Scientist: How does a nanobody grip a site where exposed strand backbone, hydrophobic side chains and acidic groups lie side by side? That is the problem posed by elongation factor 1-beta from Thermoplasmata.

The target sequence, possibly a single domain, is: MAEIYSVYELFPDGDSADVATIAAAVAKAVPAGVEVKKTEVREHVFGLKKVYAEFLLNADDEMIGSKLEDALSGIEGVGSIECVSSTNV

The starting nanobody is: QVQLQESGGGLVQAGGSLRLSCAVSGSNLKLFTMDWYRQAPGKQRELVASLGPGRPPNYADSVKGRFTITRDNAKNTVYLQMNSLKPEDTAVYYCHAKRRYFFQPGSSEEYWGQGTQVTVSS

Predicted structure:
């Protein structure tokens, strides 16, 4: 089984989005073939917050990366996302 | 299959304003760093404005305070508001999208629009 370990940051859509609700939604949002390894609310710049999340992806599915990104960007309150690390394991 | 389509260019008097639009199709705007570049005749293409995930906008010194980059996730569109235009702002303006990480570690994606002409007359 080919596996990829990926780290994402999720940024709220404006100051009014509830980061704790976004973080709680991550585990429910991931598609089949993705295991959530870690989800944290972290400080960002100027008192803003972000969601930091780590995932283990079943890379036998060629579409797993795009499926994960679609799912994460679809979480209510998420304004942008960034993959900050991706490593074959 | 990702496509960037610029619009909003044209002819404007010095001191005037224009708003450029860049509609993104084939992918989600939330995934990208979105940039505006410009290229005047005989010059190298230069970065004008950049807006990345979770980061404040960044601007070339020559446009700081006059230009504003924004995104509208609902419309999957990025804008460049250009105020107090000068003749030296005359150029073809290009929308650019990039991201560092996609499924394969160390790989990147980038896309360019076809450009929209801005001409600022004295």

Colleague: It has to satisfy the polar groups it buries while fitting the greasy ones. All structures and outcomes here are computed, and no affinity is measured. Numbering runs sequentially along each chain, without an antibody scheme.

At the start, CDR1 lies against the target's S73 and I81, CDR2 meets its F11, H44 and E82, and CDR3 reaches its I4, G65, E69 and S86. Changes are always in the nanobody, and each variant is compared with the baseline, the best design so far.

Scientist: What does Y101→K + F102→T do in CDR3?

Colleague: It is predicted to boost binding and becomes the baseline. Both aromatics only graze the target's E69. K101 finds no lasting partner, but T102 hydrogen-bonds to the target's Y8 and E69, rests against G65 and makes a backbone hydrogen bond with S86. A small hydroxyl side chain plausibly suits this partly polar patch, though the pair alone cannot assign credit.

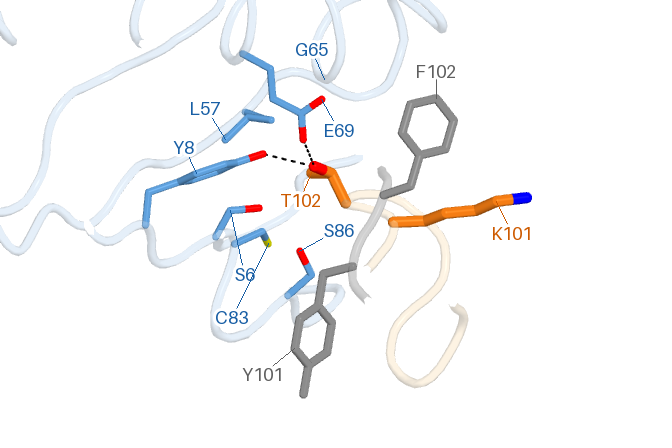
F102→T + Y101→K near the target's Y8, E69 and S86, with old side chains gray, new ones orange and target residues blue. The close-ups each come from a single predicted structure, whose polar contacts are dashed; the text goes by what most predictions agree on, which may be fewer bonds.

Scientist: And L31→G in CDR1 + F103→L in CDR3?

Colleague: The pair is predicted to be very damaging, with no reliable placement on the target. In the baseline, L31 leans on the target's E69 and I81, while F103 covers a patch including I4, I64 and G65. Glycine removes a side chain and loosens the backbone, and leucine reshapes the other contact. Either could be responsible.

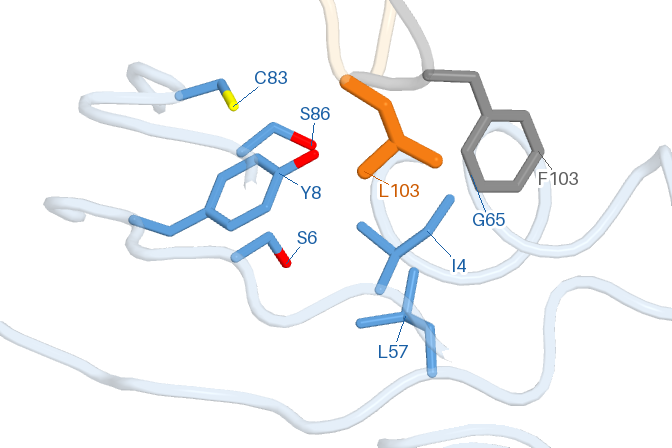
F103→L near the target's I4, L57 and G65.

Scientist: What about L31→T + R55→N?

Colleague: Binding is predicted to diminish sharply, again without a dependable pose. Threonine puts a hydroxyl where leucine meets the target's I81, and neutral asparagine cannot replace the salt bridge from R55, in CDR2, to the target's E82. Both are plausible costs.

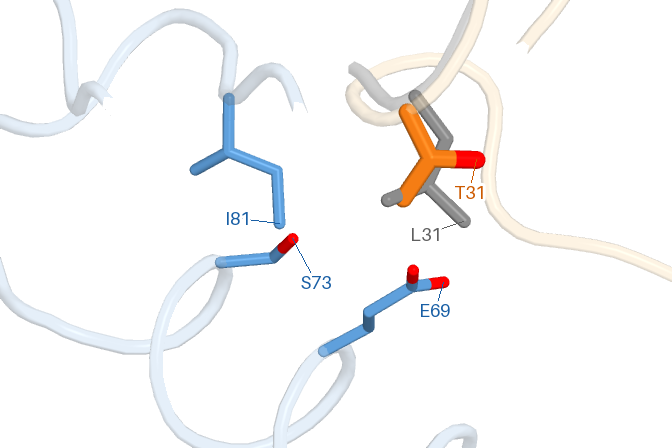
L31→T beside the target's E69, S73 and I81.

Scientist: How does F103→S fare?

Colleague: It is predicted to boost binding greatly, and it joins the baseline. Serine gives up the ring's broad contact for a hydrogen bond to the backbone of the target's G65. Next door, T102 trades its bond to the target's E69 for one to S6 and settles against Y8, while the binder's P105 reaches I4. I infer that removing the ring lets the loop seat better, so a bulky hydrophobic contact need not be the best use of a position.

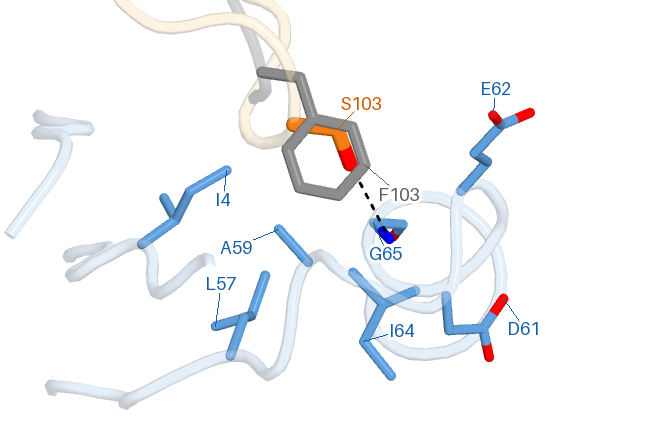
F103→S near the target's I4, I64 and G65.

Scientist: What happens with P53→L in CDR2 + S103→V?

Colleague: A large loss of binding is predicted. P53 fits against the target's F11, I81 and E82, whereas leucine misses I81, and the neighbouring G54 loses its backbone bond to the target's S80. Valine touches the target's I4 but has no hydroxyl for G65, and the bond from T102 to the target's S6 goes too. Both loops suffer, so the blame cannot be divided.

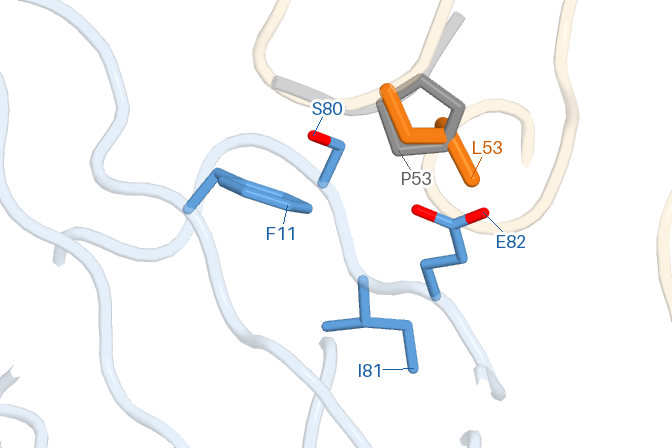
P53→L beside the target's F11, I81 and E82.

Scientist: And P53→D + P105→I?

Colleague: This is predicted to be highly damaging. D53 makes a backbone bond with the target's H44 but abandons proline's contacts. The binder also loses the G54 backbone bonds and the R55 salt bridge, perhaps because aspartate brings negative charge near the target's E82. In CDR3, P105 spans the target's I4, S86, T87 and N88, while isoleucine keeps only T87.

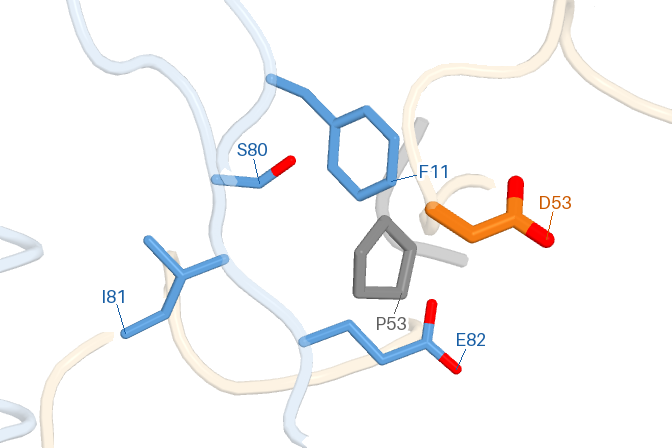
P53→D near the target's F11, S80, I81 and E82.

Scientist: What does R99→N do in CDR3?

Colleague: It is predicted to diminish binding severely, leaving no convincing complex. R99 forms a salt bridge with E69 on the target's helix, and asparagine is both shorter and uncharged. As this is a lone change, it suggests that charge, reach or both matter here.

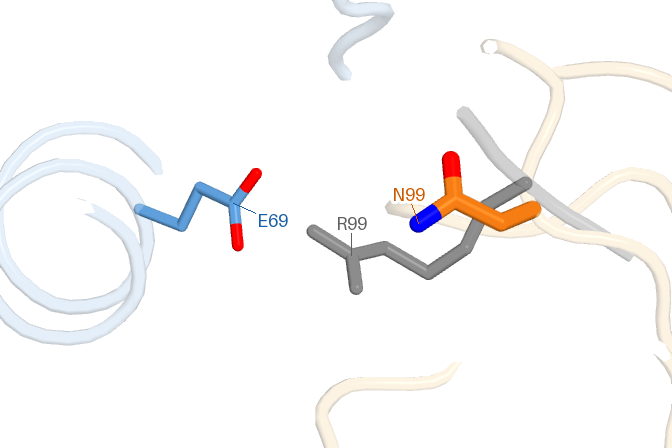
R99→N and the target's E69, with the variant laid onto the earlier design's pose.

Scientist: How about L31→V + R99→K?

Colleague: That is predicted to be advantageous, and both changes enter the baseline. Valine keeps leucine's contacts with the target's E69 and I81, lysine keeps the salt bridge to E69, and the binder's N28 comes to rest on the target's S73. The chemistry is preserved with smaller side chains, but such similar contacts do not really explain the gain.

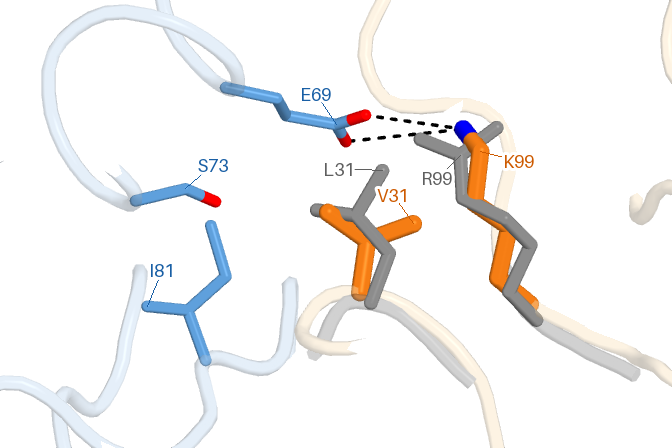
L31→V + R99→K near the target's E69, S73 and I81.

Scientist: What follows from N28→W in CDR1 + P105→H?

Colleague: The predicted damage is large, and the binding arrangement becomes uncertain. Tryptophan may be too big where N28 meets the target's S73. Histidine may fit poorly where the compact proline lies between the target's I4 and its S86 to N88 stretch. The variant does not separate these possibilities.

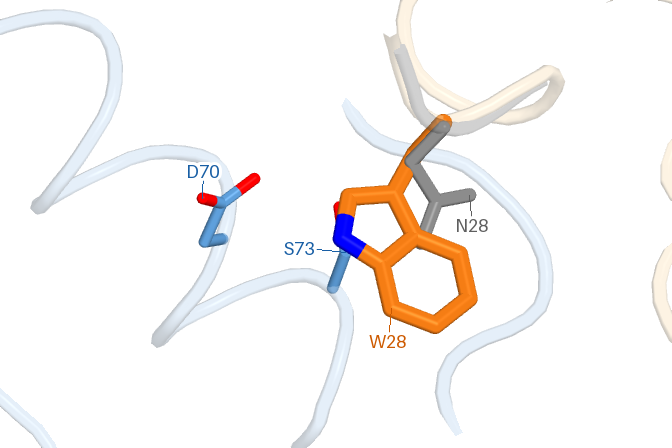
N28→W near the target's D70 and S73, with the variant laid onto the earlier design's pose.

Scientist: And T102→F, restoring the original residue?

Colleague: It is predicted to diminish binding. Phenylalanine keeps the backbone bond to the target's S86 and reaches I4, L57 and I64, but loses the hydrogen bond to S6 and the contacts with Y8 and C83. The binder's P105 also slips off the target's I4 and T87. The new hydrophobic contacts apparently fail to compensate, which supports a role for threonine in the first variant's gain.

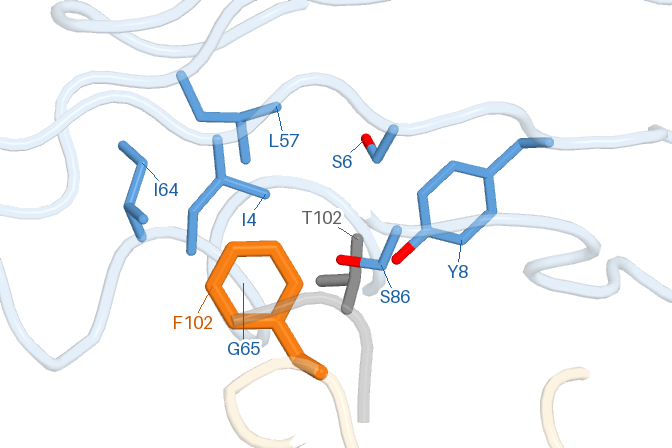
T102→F among the target's I4, S6, Y8, L57 and I64.

Scientist: What about V31→L, another reversion?

Colleague: It is predicted to be tolerated, with essentially no difference, so valine stays. Both residues touch the target's E69 and I81. Since this reversal costs nothing evident, K99 is the likelier source of the earlier paired improvement.

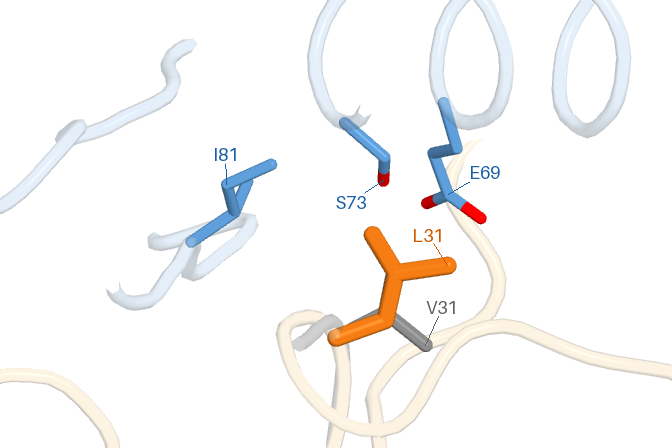
V31→L beside the target's E69, S73 and I81.

Scientist: How does G54→V + P56→I fare in CDR2?

Colleague: Predicted binding falls steeply. G54 makes backbone hydrogen bonds with the target's H44 and S80, while valine merely touches H44. Isoleucine reaches the target's F46, where P56 has no persistent contact, but the R55 salt bridge disappears, as does the contact between P53 and the target's I81. This turn may depend on backbone shapes that glycine and proline favor.

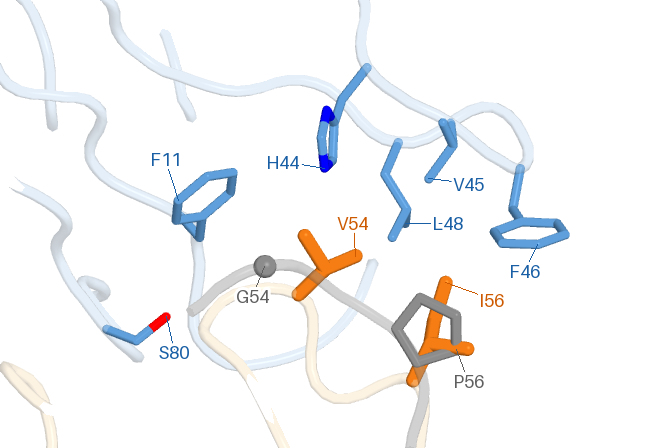
G54→V + P56→I near the target's H44, F46 and S80.

Scientist: And N28→D + P56→Y?

Colleague: The combination is predicted to be strongly damaging, and no trustworthy pose emerges. Aspartate adds negative charge by the target's S73, on a helix that already carries acidic residues. P56 has no stable contact to lose, but replacing it could alter the turn. Neither explanation is established.

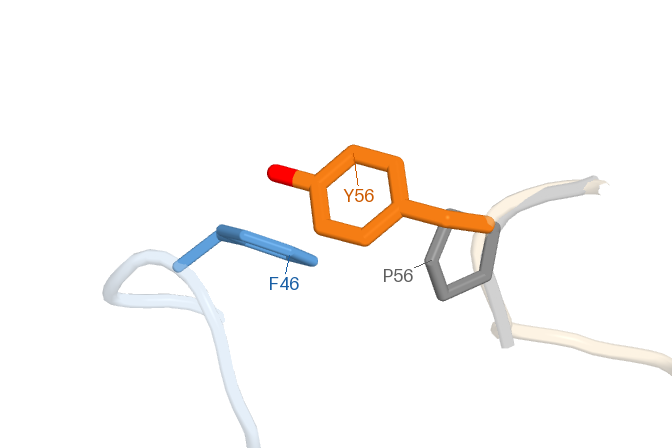
P56→Y near the target's F46, with the variant laid onto the earlier design's pose.

Scientist: What does V31→I + R100→K do?

Colleague: It is predicted to be tolerated, leaving binding about level and the baseline unchanged. Isoleucine keeps the contacts with the target's E69 and I81. In CDR3, R100 lies along the target's C83 and V84 and hydrogen-bonds to the C83 backbone, whereas lysine stays against C83 and bonds to the V84 backbone. Either long donor seems able to serve this strand.

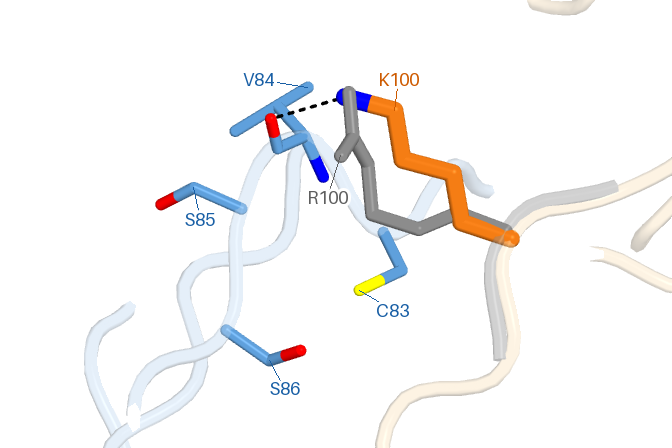
R100→K along the target's C83, V84, S85 and S86.

Scientist: And K99→H?

Colleague: That is predicted to diminish binding. Histidine still touches the target's E69 and hydrogen-bonds to it, but the salt bridge is gone, and T102 loses its hold on the target's S6 and C83. Histidine is mostly uncharged at neutral pH, so together with the asparagine result this points to a preference for a full positive charge.

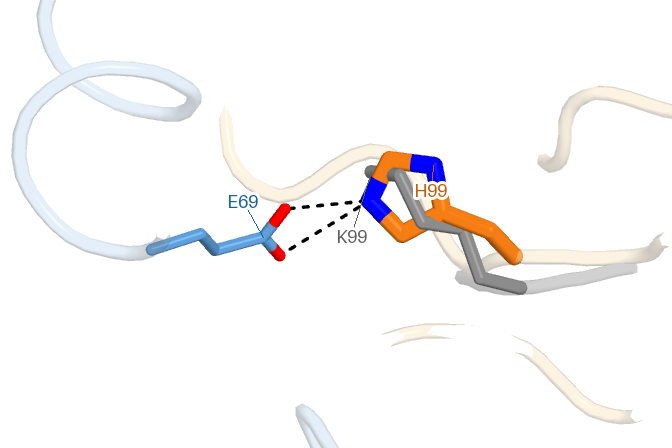
K99→H beside the target's E69.

Scientist: What comes of V31→N + P53→R?

Colleague: A large drop in binding is predicted. Arginine retains proline's partners and adds a salt bridge to the target's E82 and a hydrogen bond to its I81 backbone. However, G54 loses its bond to the target's S80, and T102 its bond to S6. Asparagine loses valine's contact with the target's E69 and sets a polar group against I81. The added bonds evidently do not offset the pair's costs.

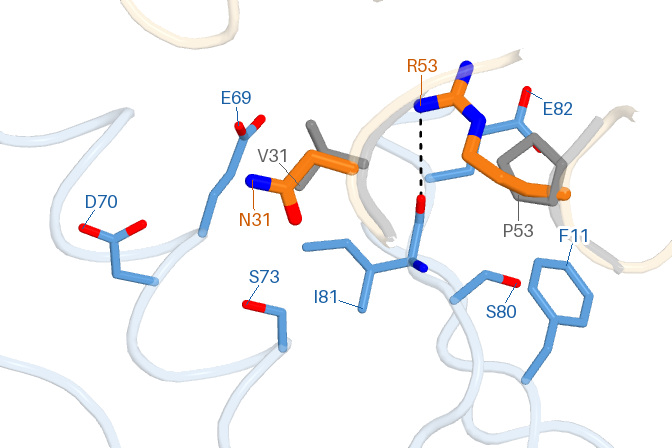
P53→R + V31→N near the target's F11, E69, I81 and E82.

Scientist: What about K30→T in CDR1?

Colleague: It is predicted to be severely damaging, with no well-defined complex. K30 runs past the target's G79 and S80, hydrogen-bonds to the backbone of S73 and V78, and pairs its own backbone with that of I81. Threonine probably cannot reach the carbonyls that lysine's amine serves, and it lacks the charge that suits them.

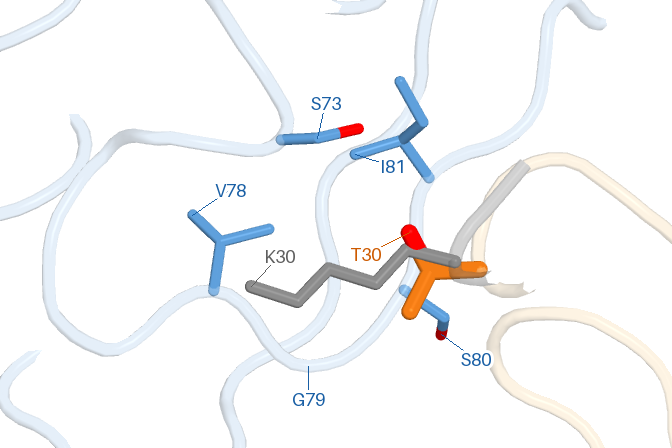
K30→T near the target's S73, V78 and I81, with the variant laid onto the earlier design's pose.

Scientist: How does K101→Q + T102→R turn out?

Colleague: The pair is predicted to diminish binding greatly. Glutamine hydrogen-bonds to the backbone of the target's S86, a residue K101 only brushes. Arginine leaves threonine's site by the target's S6 and Y8, forming salt bridges with E9 and E82 and backbone pairing with C83. Meanwhile R100 loses the target's C83 and V84. The loop appears to shift along the strand, and the new salt bridges do not rescue it.

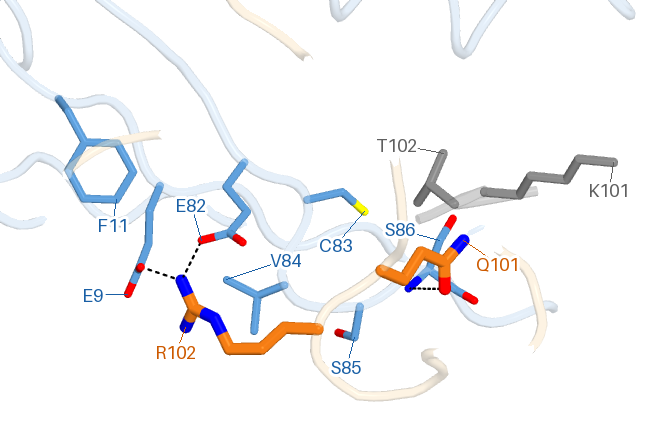
T102→R + K101→Q near the target's E9, E82, C83 and S86, with the old binder laid onto the new pose.

Scientist: And G54→Y + K99→N?

Colleague: Heavy damage is predicted, with no credible placement. Tyrosine adds bulk where glycine's backbone meets the target's H44 and S80, and asparagine removes the charge facing E69. Asparagine at position 99 is already very damaging alone in an earlier baseline, so this says little about tyrosine itself.

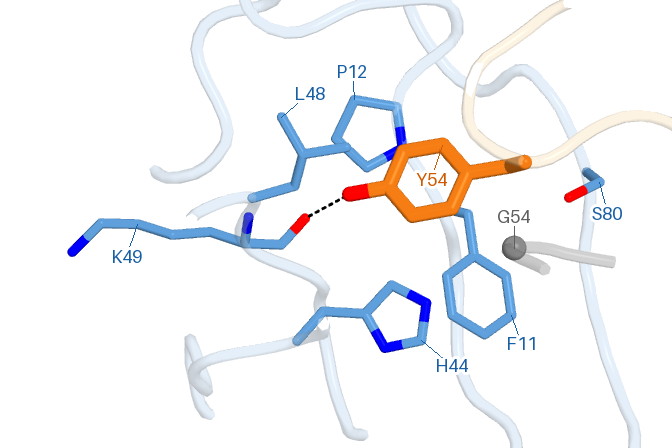
G54→Y near the target's F11, H44 and S80.

Scientist: Which design comes out best overall?

Colleague: The one carrying L31→V + R99→K + Y101→K + F102→T + F103→S. It is predicted to bind far better than the start, with a confidently modelled interface.

Its sequence is: QVQLQESGGGLVQAGGSLRLSCAVSGSNLKVFTMDWYRQAPGKQRELVASLGPGRPPNYADSVKGRFTITRDNAKNTVYLQMNSLKPEDTAVYYCHAKKRKTSQPGSSEEYWGQGTQVTVSS

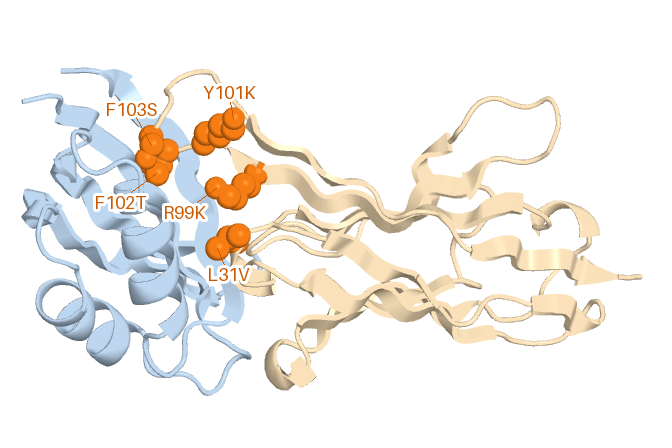
The whole final complex, with the target pale blue, the binder pale orange and side chains that differ from the start as orange spheres.

Scientist: What does this target want from a binder?

Colleague: The predictions favor lysine at binder position 30 to reach the target's backbone at S73 and V78, and a positive charge at 99, probably best as lysine, facing E69. They favor small hydroxyl side chains at 102 and 103, near the target's S6 and G65. Binder position 31 accepts valine, leucine or isoleucine against the target's I81, and 100 accepts arginine or lysine along its strand.

They also favor keeping the binder's P53, G54, R55 and P105, though that evidence comes from paired changes. Avoid shortening the side chain at 30, neutralizing 99 or putting aromatic rings at 102 and 103, and be wary of trading the existing backbone hydrogen bonds for extra bulk or new salt bridges.